The target is an X8 domain-containing protein from Dendrobium, or possibly one domain of it: MLQAKRWCIAYPGANPGNLQNDINNICSSIDCSSIQPGGSCYQPNDLVSHASVVFNLYYKAHSSQPSACNFGGDAMFSLSDPCKDQFSVTL

The starting binder is a nanobody, numbered sequentially along its chain: QVQLQESGGGLVQAGGSLRLSCAASGSKISESSMGWYRQAPGKQRELVAAIINVDMTNYANSVKGRFTISRDNAANTVYLQMNSLKPEDTAVYYCNVLEFVELPRLRMYWGQGTQVTVSS

Predicted complex (target, then binder):
């Protein structure tokens, strides 16, 4: 049986300041140009969406190991690509 | 559709314990991320504890070692066991569920809150 493909996204309930710190920390060592203006994952322009793309970049860069999708409780798994599938949260 | 009802709050002396419950209806919580949040007067709502990815648990630093989140899937209920309570734990506690509604949409559902007051 093939394993379902999964992505690492931001936990929308996480504290926003923690998400911003996570982005800053990851993007100091990984190319995050895709969430910058003009980047392919810039829209939608909101914190949860950008953190999700960044978390997934980190996750993939670490061989998609489950432990790489944690960020102190700021991350969760998804069955949808945070960039290509127009991931969104409705409050 | 999804409704969350918190219970178990009240007045307790410092050093005491309370167990909060959050019963869910309209959704199965076994496949959802669940969290407890709190908001004290004049402060922003903050995450206290969450169950993420079925079995990951994450706690705010201020409650680590004192609070435990757990889930009973058969009862469709999430709990927060709060031990060694301190006056600074005084707040309205809300439970939250994050659920996929339609692919790829996520929706957050909130309870109405339960007051916890810790006297010195």
């Amino acid at each position: 049986m093939l394993q379902a493909k999964r992505w690492c996204i931001a936990y929308p309930g996480a504290n926003p300041g923690n998400l911003q710190n996570d982005i800053n920390n990851i993007c100091s060592s990984i190319d995050c140009s895709s969430i910058q203006p003009g980047g392919s994952c810039y829209q939608p322009n909101d914190l949860v969406s950008h953190a999700s793309v960044v978390f997934n970049l980190y996750y993939k860069a670490h061989s998609s190991q489950p432990s790489a999708c944690n960020f102190g409780g700021d991350a969760m798994f998804s069955l949808s690509d945070p960039c290509k599938d127009q991931f969104s949260v409705t409050l | 559709q999804v409704q969350l009802q918190e219970s178990g709050g009240g007045l307790v002396q410092a050093g005491g314990s309370l167990r909060l419950s959050c019963a869910a209806s309209g959704s199965k919580i076994s496949e959802s991320s669940m969290g407890w949040y709190r908001q004290a007067p004049g402060k922003q709502r903050e995450l206290v504890a969450a169950i993420i990815n079925v079995d990951m648990t994450n706690y705010a630093n201020s409650v680590k070692g004192r609070f435990t989140i757990s889930r009973d899937n058969a009862a469709n209920t999430v709990y927060l066991q709060m031990n060694s309570l301190k006056p600074e734990d005084t707040a309205v506690y809300y439970c939250n569920v994050l659920e996929f509604v339609e692919l790829p949409r996520l929706r957050m559902y909130w309870g109405q809150g339960t007051q916890v007051t810790v006297s010195s």

The site on the target spans Ile9, Tyr11 to Ala14, and much of the stretch from Cys69 to Leu91, taking in both strands and loops. The starting nanobody cannot be placed on the target with confidence. All structures here are predicted, and every outcome is computed from their interfaces rather than measured.

The first trial changes Pro104 to Gly in CDR3, which raises predicted affinity over the starting design. The binder now settles into a defined position, with the Gly104 backbone hydrogen bonding to target Ser80 and to the backbone of target Ser88. Proline restricts the chain and lacks an amide hydrogen, so glycine may free the loop to make these bonds. The substitution is carried forward.

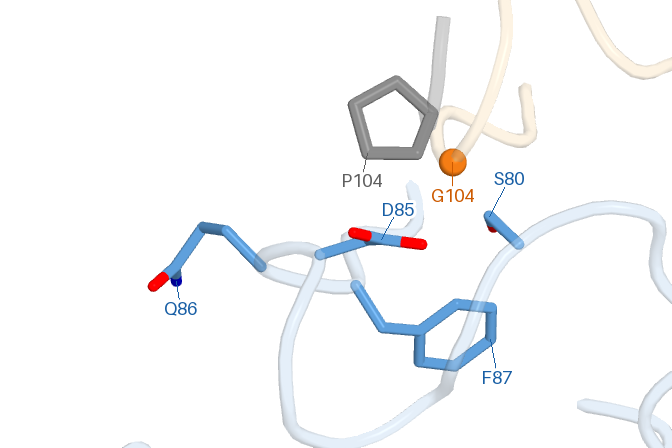
Pro104 to Gly near target Ser80, Asp85, Gln86 and Phe87, with the old side chain gray, the new one orange and target residues blue. Throughout, dashed lines are the polar contacts of just the one model drawn; the discussion ignores those that don't recur across predictions.

Changing Ala50 to Met in CDR2 is predicted to reduce binding sharply. Ala50 rests against target Tyr11, whereas the variant has no reliable placement. There is probably too little room beside the ring for a long side chain.

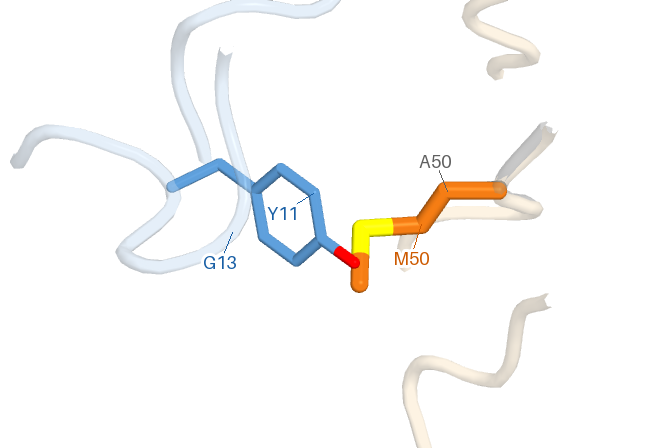
Ala50 to Met, laid onto the earlier pose, with target Tyr11 and Gly13.

With Ile52 to Phe, also in CDR2, modelled engagement of the target wanes greatly. Ile52 nestles among target Tyr11, Gly73 and Met76, and the complex becomes uncertain once it is replaced. Phenylalanine is also hydrophobic, but its broad ring may not fit this space.

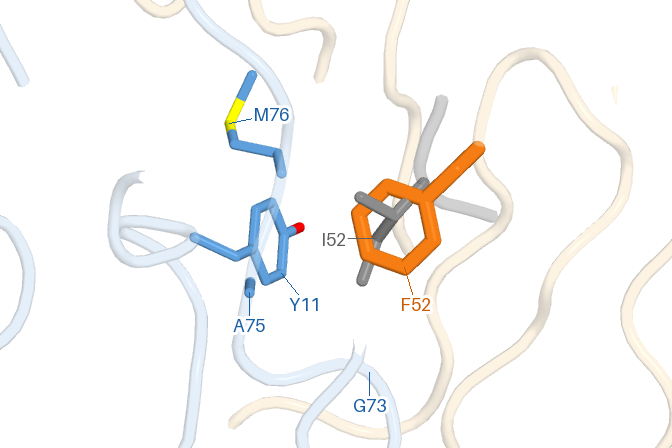
Ile52 to Phe, overlaid on the earlier pose, with target Tyr11, Gly73, Ala75 and Met76.

Ser33 to Glu in CDR1 likely diminishes binding by a wide margin. The serine only grazes target Tyr11 and Met76, yet the variant cannot be docked convincingly. A larger, charged group plausibly crowds this mostly nonpolar patch.

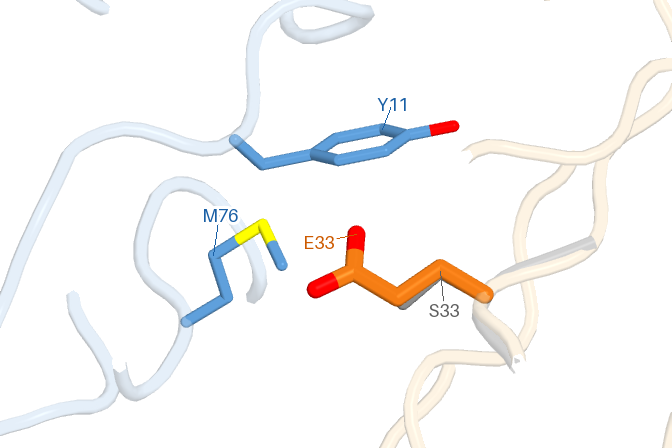
Ser33 to Glu, laid onto the earlier pose, with target Tyr11 and Met76.

Asn53 to Phe in CDR2 seems, in the prediction, to hurt binding badly. Asn53 lies against target Met76 and hydrogen bonds to the backbone of target Phe77. A phenyl ring cannot supply that bond, which may be why no dependable binding mode remains.

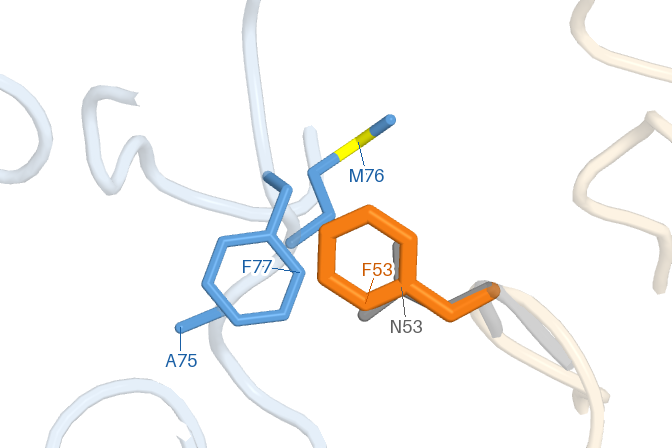
Asn53 to Phe, overlaid on the earlier pose, with target Ala75, Met76 and Phe77.

In the Asn58 to Tyr variant, predicted recognition is about equal to that of the best design so far. This CDR2 residue still touches target Gly73, but trades hydrogen bonds with the Gly73 backbone and target Asp74 for one with target Asn15. Binder Tyr37 also loses its hydrogen bond to target Tyr11. The changes may roughly offset each other, and Asn58 stays.

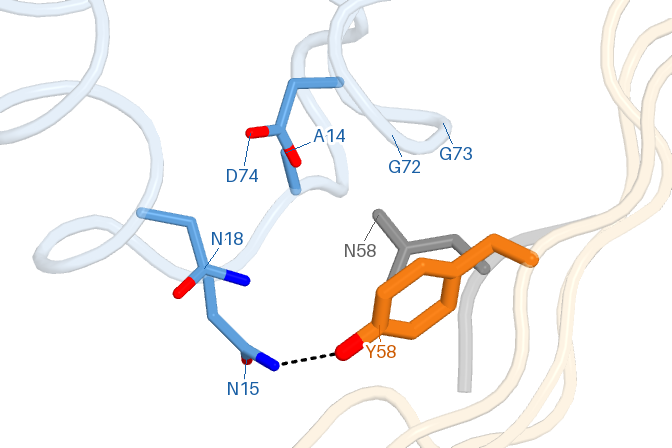
Asn58 to Tyr with target Asn15, Gly73, Asp74 and their neighbours.

Leu103 to His in CDR3 keeps computed affinity near baseline. Leucine leans on target Ser80, while histidine finds no lasting partner. Elsewhere, binder Phe100, Leu106 and Met108 gain contact with target Leu79, Met76 and Val89, respectively, while Gly104 loses its backbone bond to target Ser88 and Met108 leaves target Pro12. The loop appears to readjust without net benefit, so the substitution is not adopted.

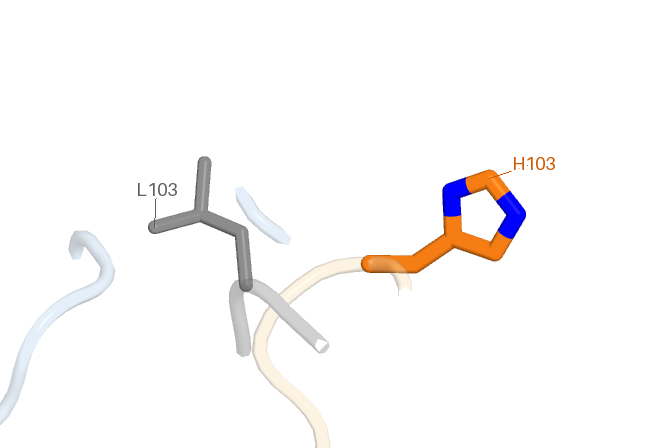
Leu103 to His, with the old binder laid onto the new pose and no target residue close enough to draw.

Met56 to Gly in CDR2 is predicted to do little to binding. The methionine contacts target Asn70, and glycine gives that up without a steady replacement. The contact thus seems dispensable, though Met56 is retained.

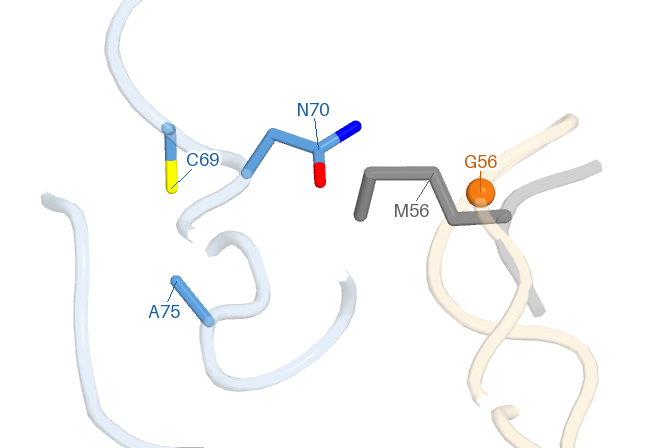
Met56 to Gly with target Cys69, Asn70 and Ala75.

With Asn53 to Arg, predicted engagement falls steeply. The arrangement in which asparagine meets target Met76 and the Phe77 backbone gives way to an uncertain complex. Arginine can donate hydrogen bonds, so this result and the phenylalanine one together suggest a need for a short polar side chain.

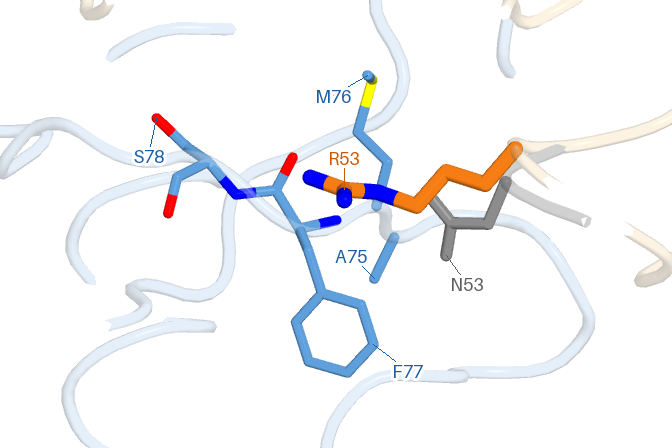
Asn53 to Arg, laid onto the earlier pose, with target Ala75 to Ser78.

Ala50 to Gly likely has no appreciable effect on binding. Contact with target Tyr11 becomes faint, and binder Tyr37 loses its hydrogen bond to the same residue. Position 50 apparently tolerates shrinking far better than enlargement to methionine, but nothing is gained and alanine stays.

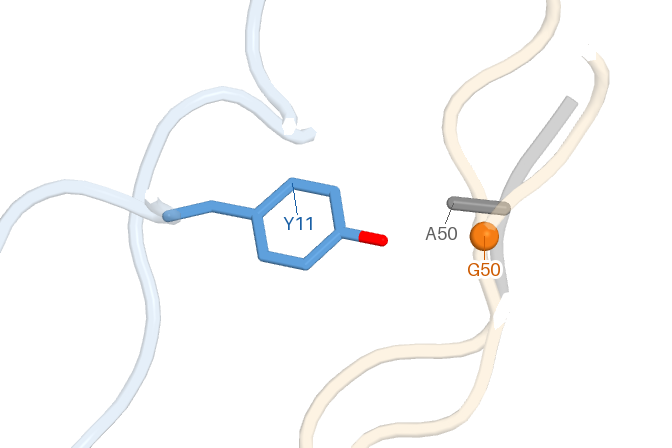
Ala50 to Gly beside target Tyr11.

Leu106 to Arg in CDR3 appears severely harmful to modelled binding. Leu106 sits against target Pro12, Phe87 and Val89, while its backbone pairs with those of target Ser88 and Thr90. The variant has no trustworthy placement, probably because a charge is poorly accommodated in this hydrophobic setting.

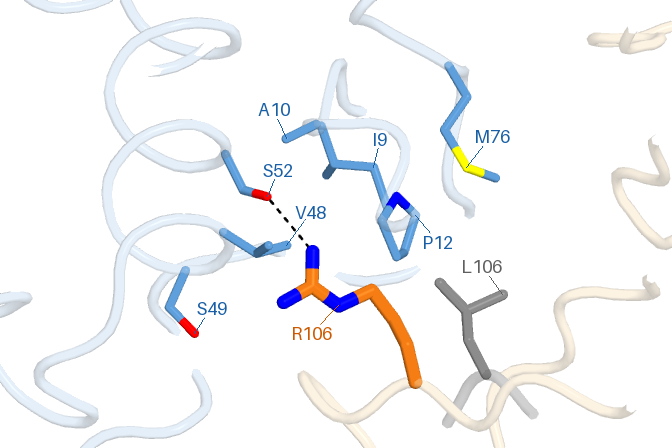
Leu106 to Arg with target residues including Ile9, Pro12 and Met76.

In the Ile52 to Asn variant, predicted recognition is far poorer than in the best design so far. The binder no longer has a well-defined position. Asparagine is close to isoleucine in size, but its polar amide is presumably a poor partner for target Tyr11, Gly73 and Met76.

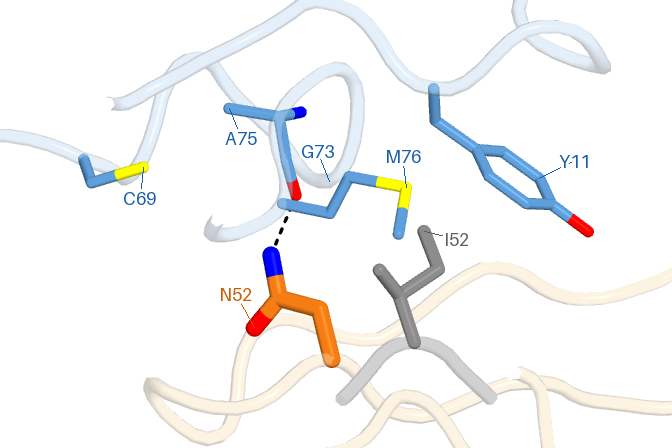
Ile52 to Asn with target Tyr11, Cys69, Gly73, Ala75 and Met76.

Leu106 to Lys greatly lowers predicted affinity. As with arginine, the complex becomes uncertain. Lysine could in principle make the same backbone bonds as leucine, which points to its long, charged side chain as unsuited to target Pro12, Phe87 and Val89.

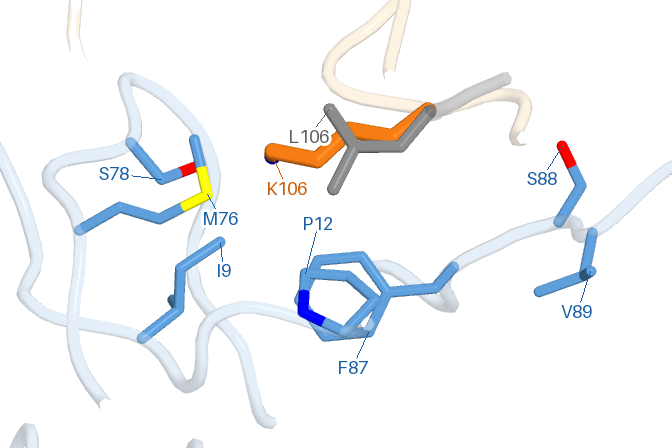
Leu106 to Lys with target residues including Pro12, Phe87 and Val89.

Met108 to Gly in CDR3 is predicted to enhance binding. Side-chain contacts with target Pro12 and Leu91 disappear, but the backbone bond to target Thr90 survives. Binder Trp110 now reaches target Leu91 and Leu106 reaches target Met76, while Phe100 loses Met76 and Arg107 loses its packing against Thr90. Removing bulk may let the neighbours seat better, although this exchange does not fully explain the gain. The variant becomes the best design so far.

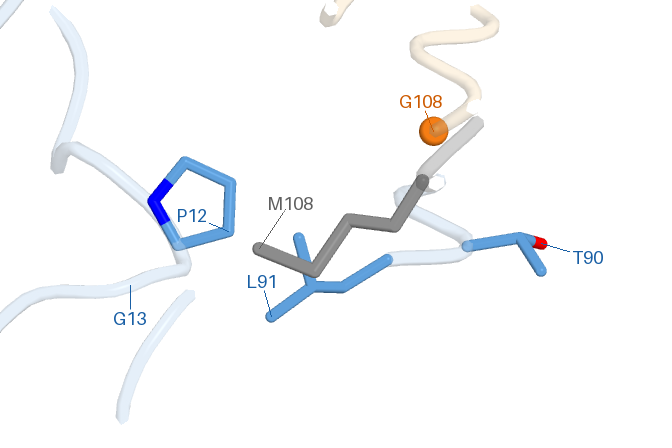
Met108 to Gly with target Pro12, Gly13, Thr90 and Leu91.

With Ile52 to Met, computed engagement drops drastically, and the binder again cannot be reliably positioned. Since aromatic, polar and flexible nonpolar replacements all fare badly, the space among target Tyr11, Gly73 and Met76 seems to call for isoleucine's compact, branched shape as well as its hydrophobicity.

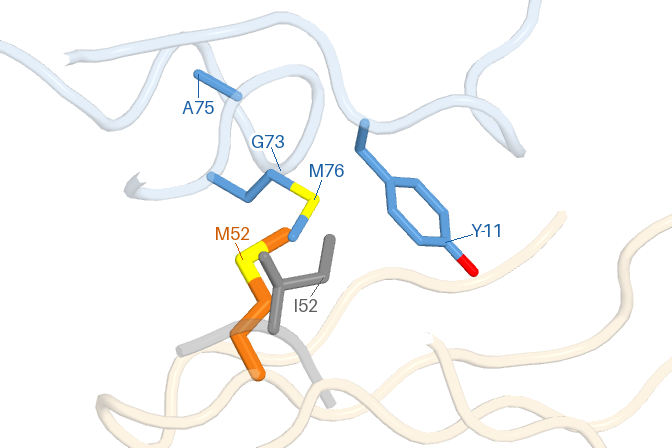
Ile52 to Met, overlaid on the earlier pose, with target Tyr11, Gly73, Ala75 and Met76.

Arg105 to Ser in CDR3 likely enhances binding. Arginine merely brushes target Ser88, whereas serine sits against it and hydrogen bonds to it, as well as to the backbones of target Gln86 and Ser88. Binder Phe100 also regains target Met76. A short hydroxyl side chain seems well suited to polar groups this close to the loop, and the substitution is carried forward.

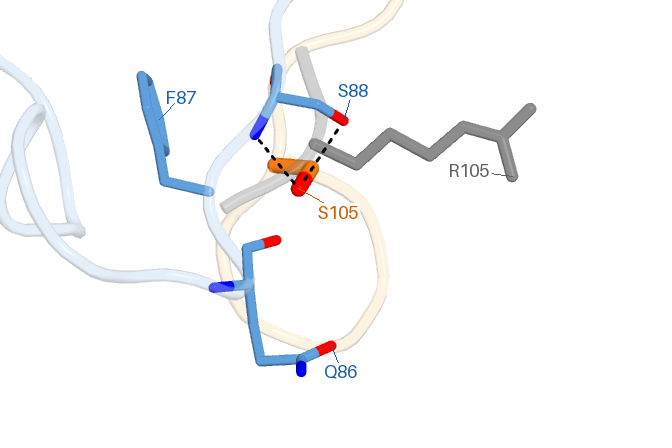
Arg105 to Ser with target Gln86, Phe87 and Ser88.

Phe100 to Leu in CDR3 seems to hurt predicted binding. The ring spans target Met76, Ser78 and Leu79, but leucine reaches only Leu79. Binder Leu98 gains contact with target Leu91, while Leu106 loses target Pro12. The smaller side chain probably covers too little of this surface, so Phe100 stays.

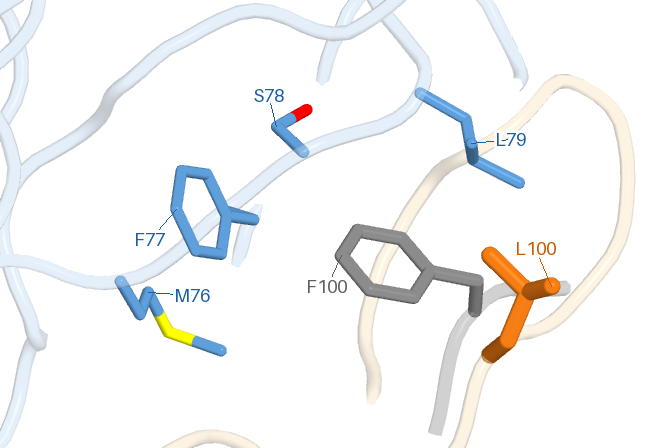
Phe100 to Leu with target Met76 to Leu79.

In the Arg107 to Met variant, modelled recognition is about level with the best design so far. At this CDR3 position either residue only skims target Thr90, suggesting that the charge matters little. Arg107 is kept.

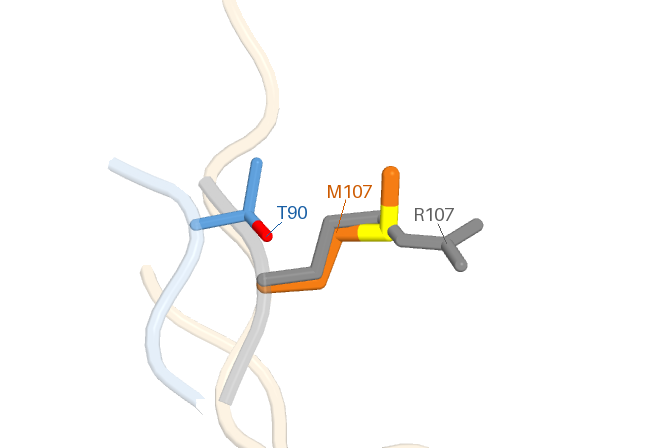
Arg107 to Met beside target Thr90.

The best design overall combines Pro104 to Gly, Arg105 to Ser and Met108 to Gly. It is predicted to bind far better than the starting nanobody, with a moderately confident interface: QVQLQESGGGLVQAGGSLRLSCAASGSKISESSMGWYRQAPGKQRELVAAIINVDMTNYANSVKGRFTISRDNAANTVYLQMNSLKPEDTAVYYCNVLEFVELGSLRGYWGQGTQVTVSS

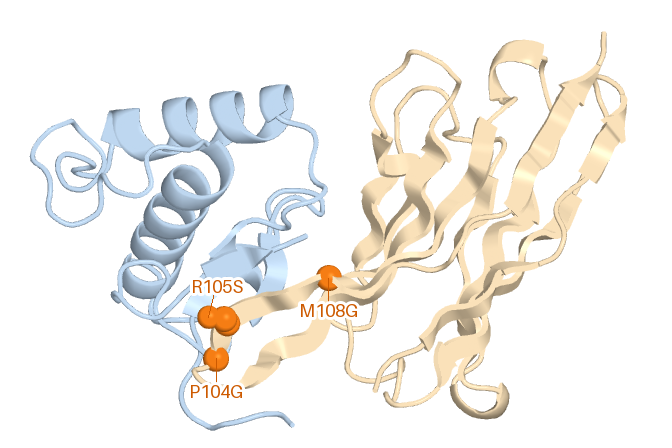
The final complex, with the target pale blue, the binder pale orange and side chains that differ from the start as orange spheres.

The predictions favor a binder that closely covers target Tyr11 and Met76. This calls for branched, hydrophobic Ile52, a small residue at position 50, and the short amide of Asn53 bonding to the backbone of target Phe77. Small, uncharged Ser33 is preferred to glutamate, and aromatic Phe100 to leucine. Binder Tyr37, Leu47 and Leu98 also contact target Tyr11, although none was substituted.

The predictions also favor a CDR3 that runs along the target's Ser88 to Thr90 strand, held by backbone hydrogen bonds. Glycine suits positions 104 and 108, serine adds hydrogen bonds at 105, and Leu106 provides a hydrophobic anchor against target Pro12, Met76 and Val89, with Trp110 meeting target Leu91 nearby. Positions 56, 58, 103 and 107 each tolerate the substitution tried. The changes to avoid are proline at 104, added bulk at 33, 50 or 53, a different shape or polarity at 52, and positive charge at 106.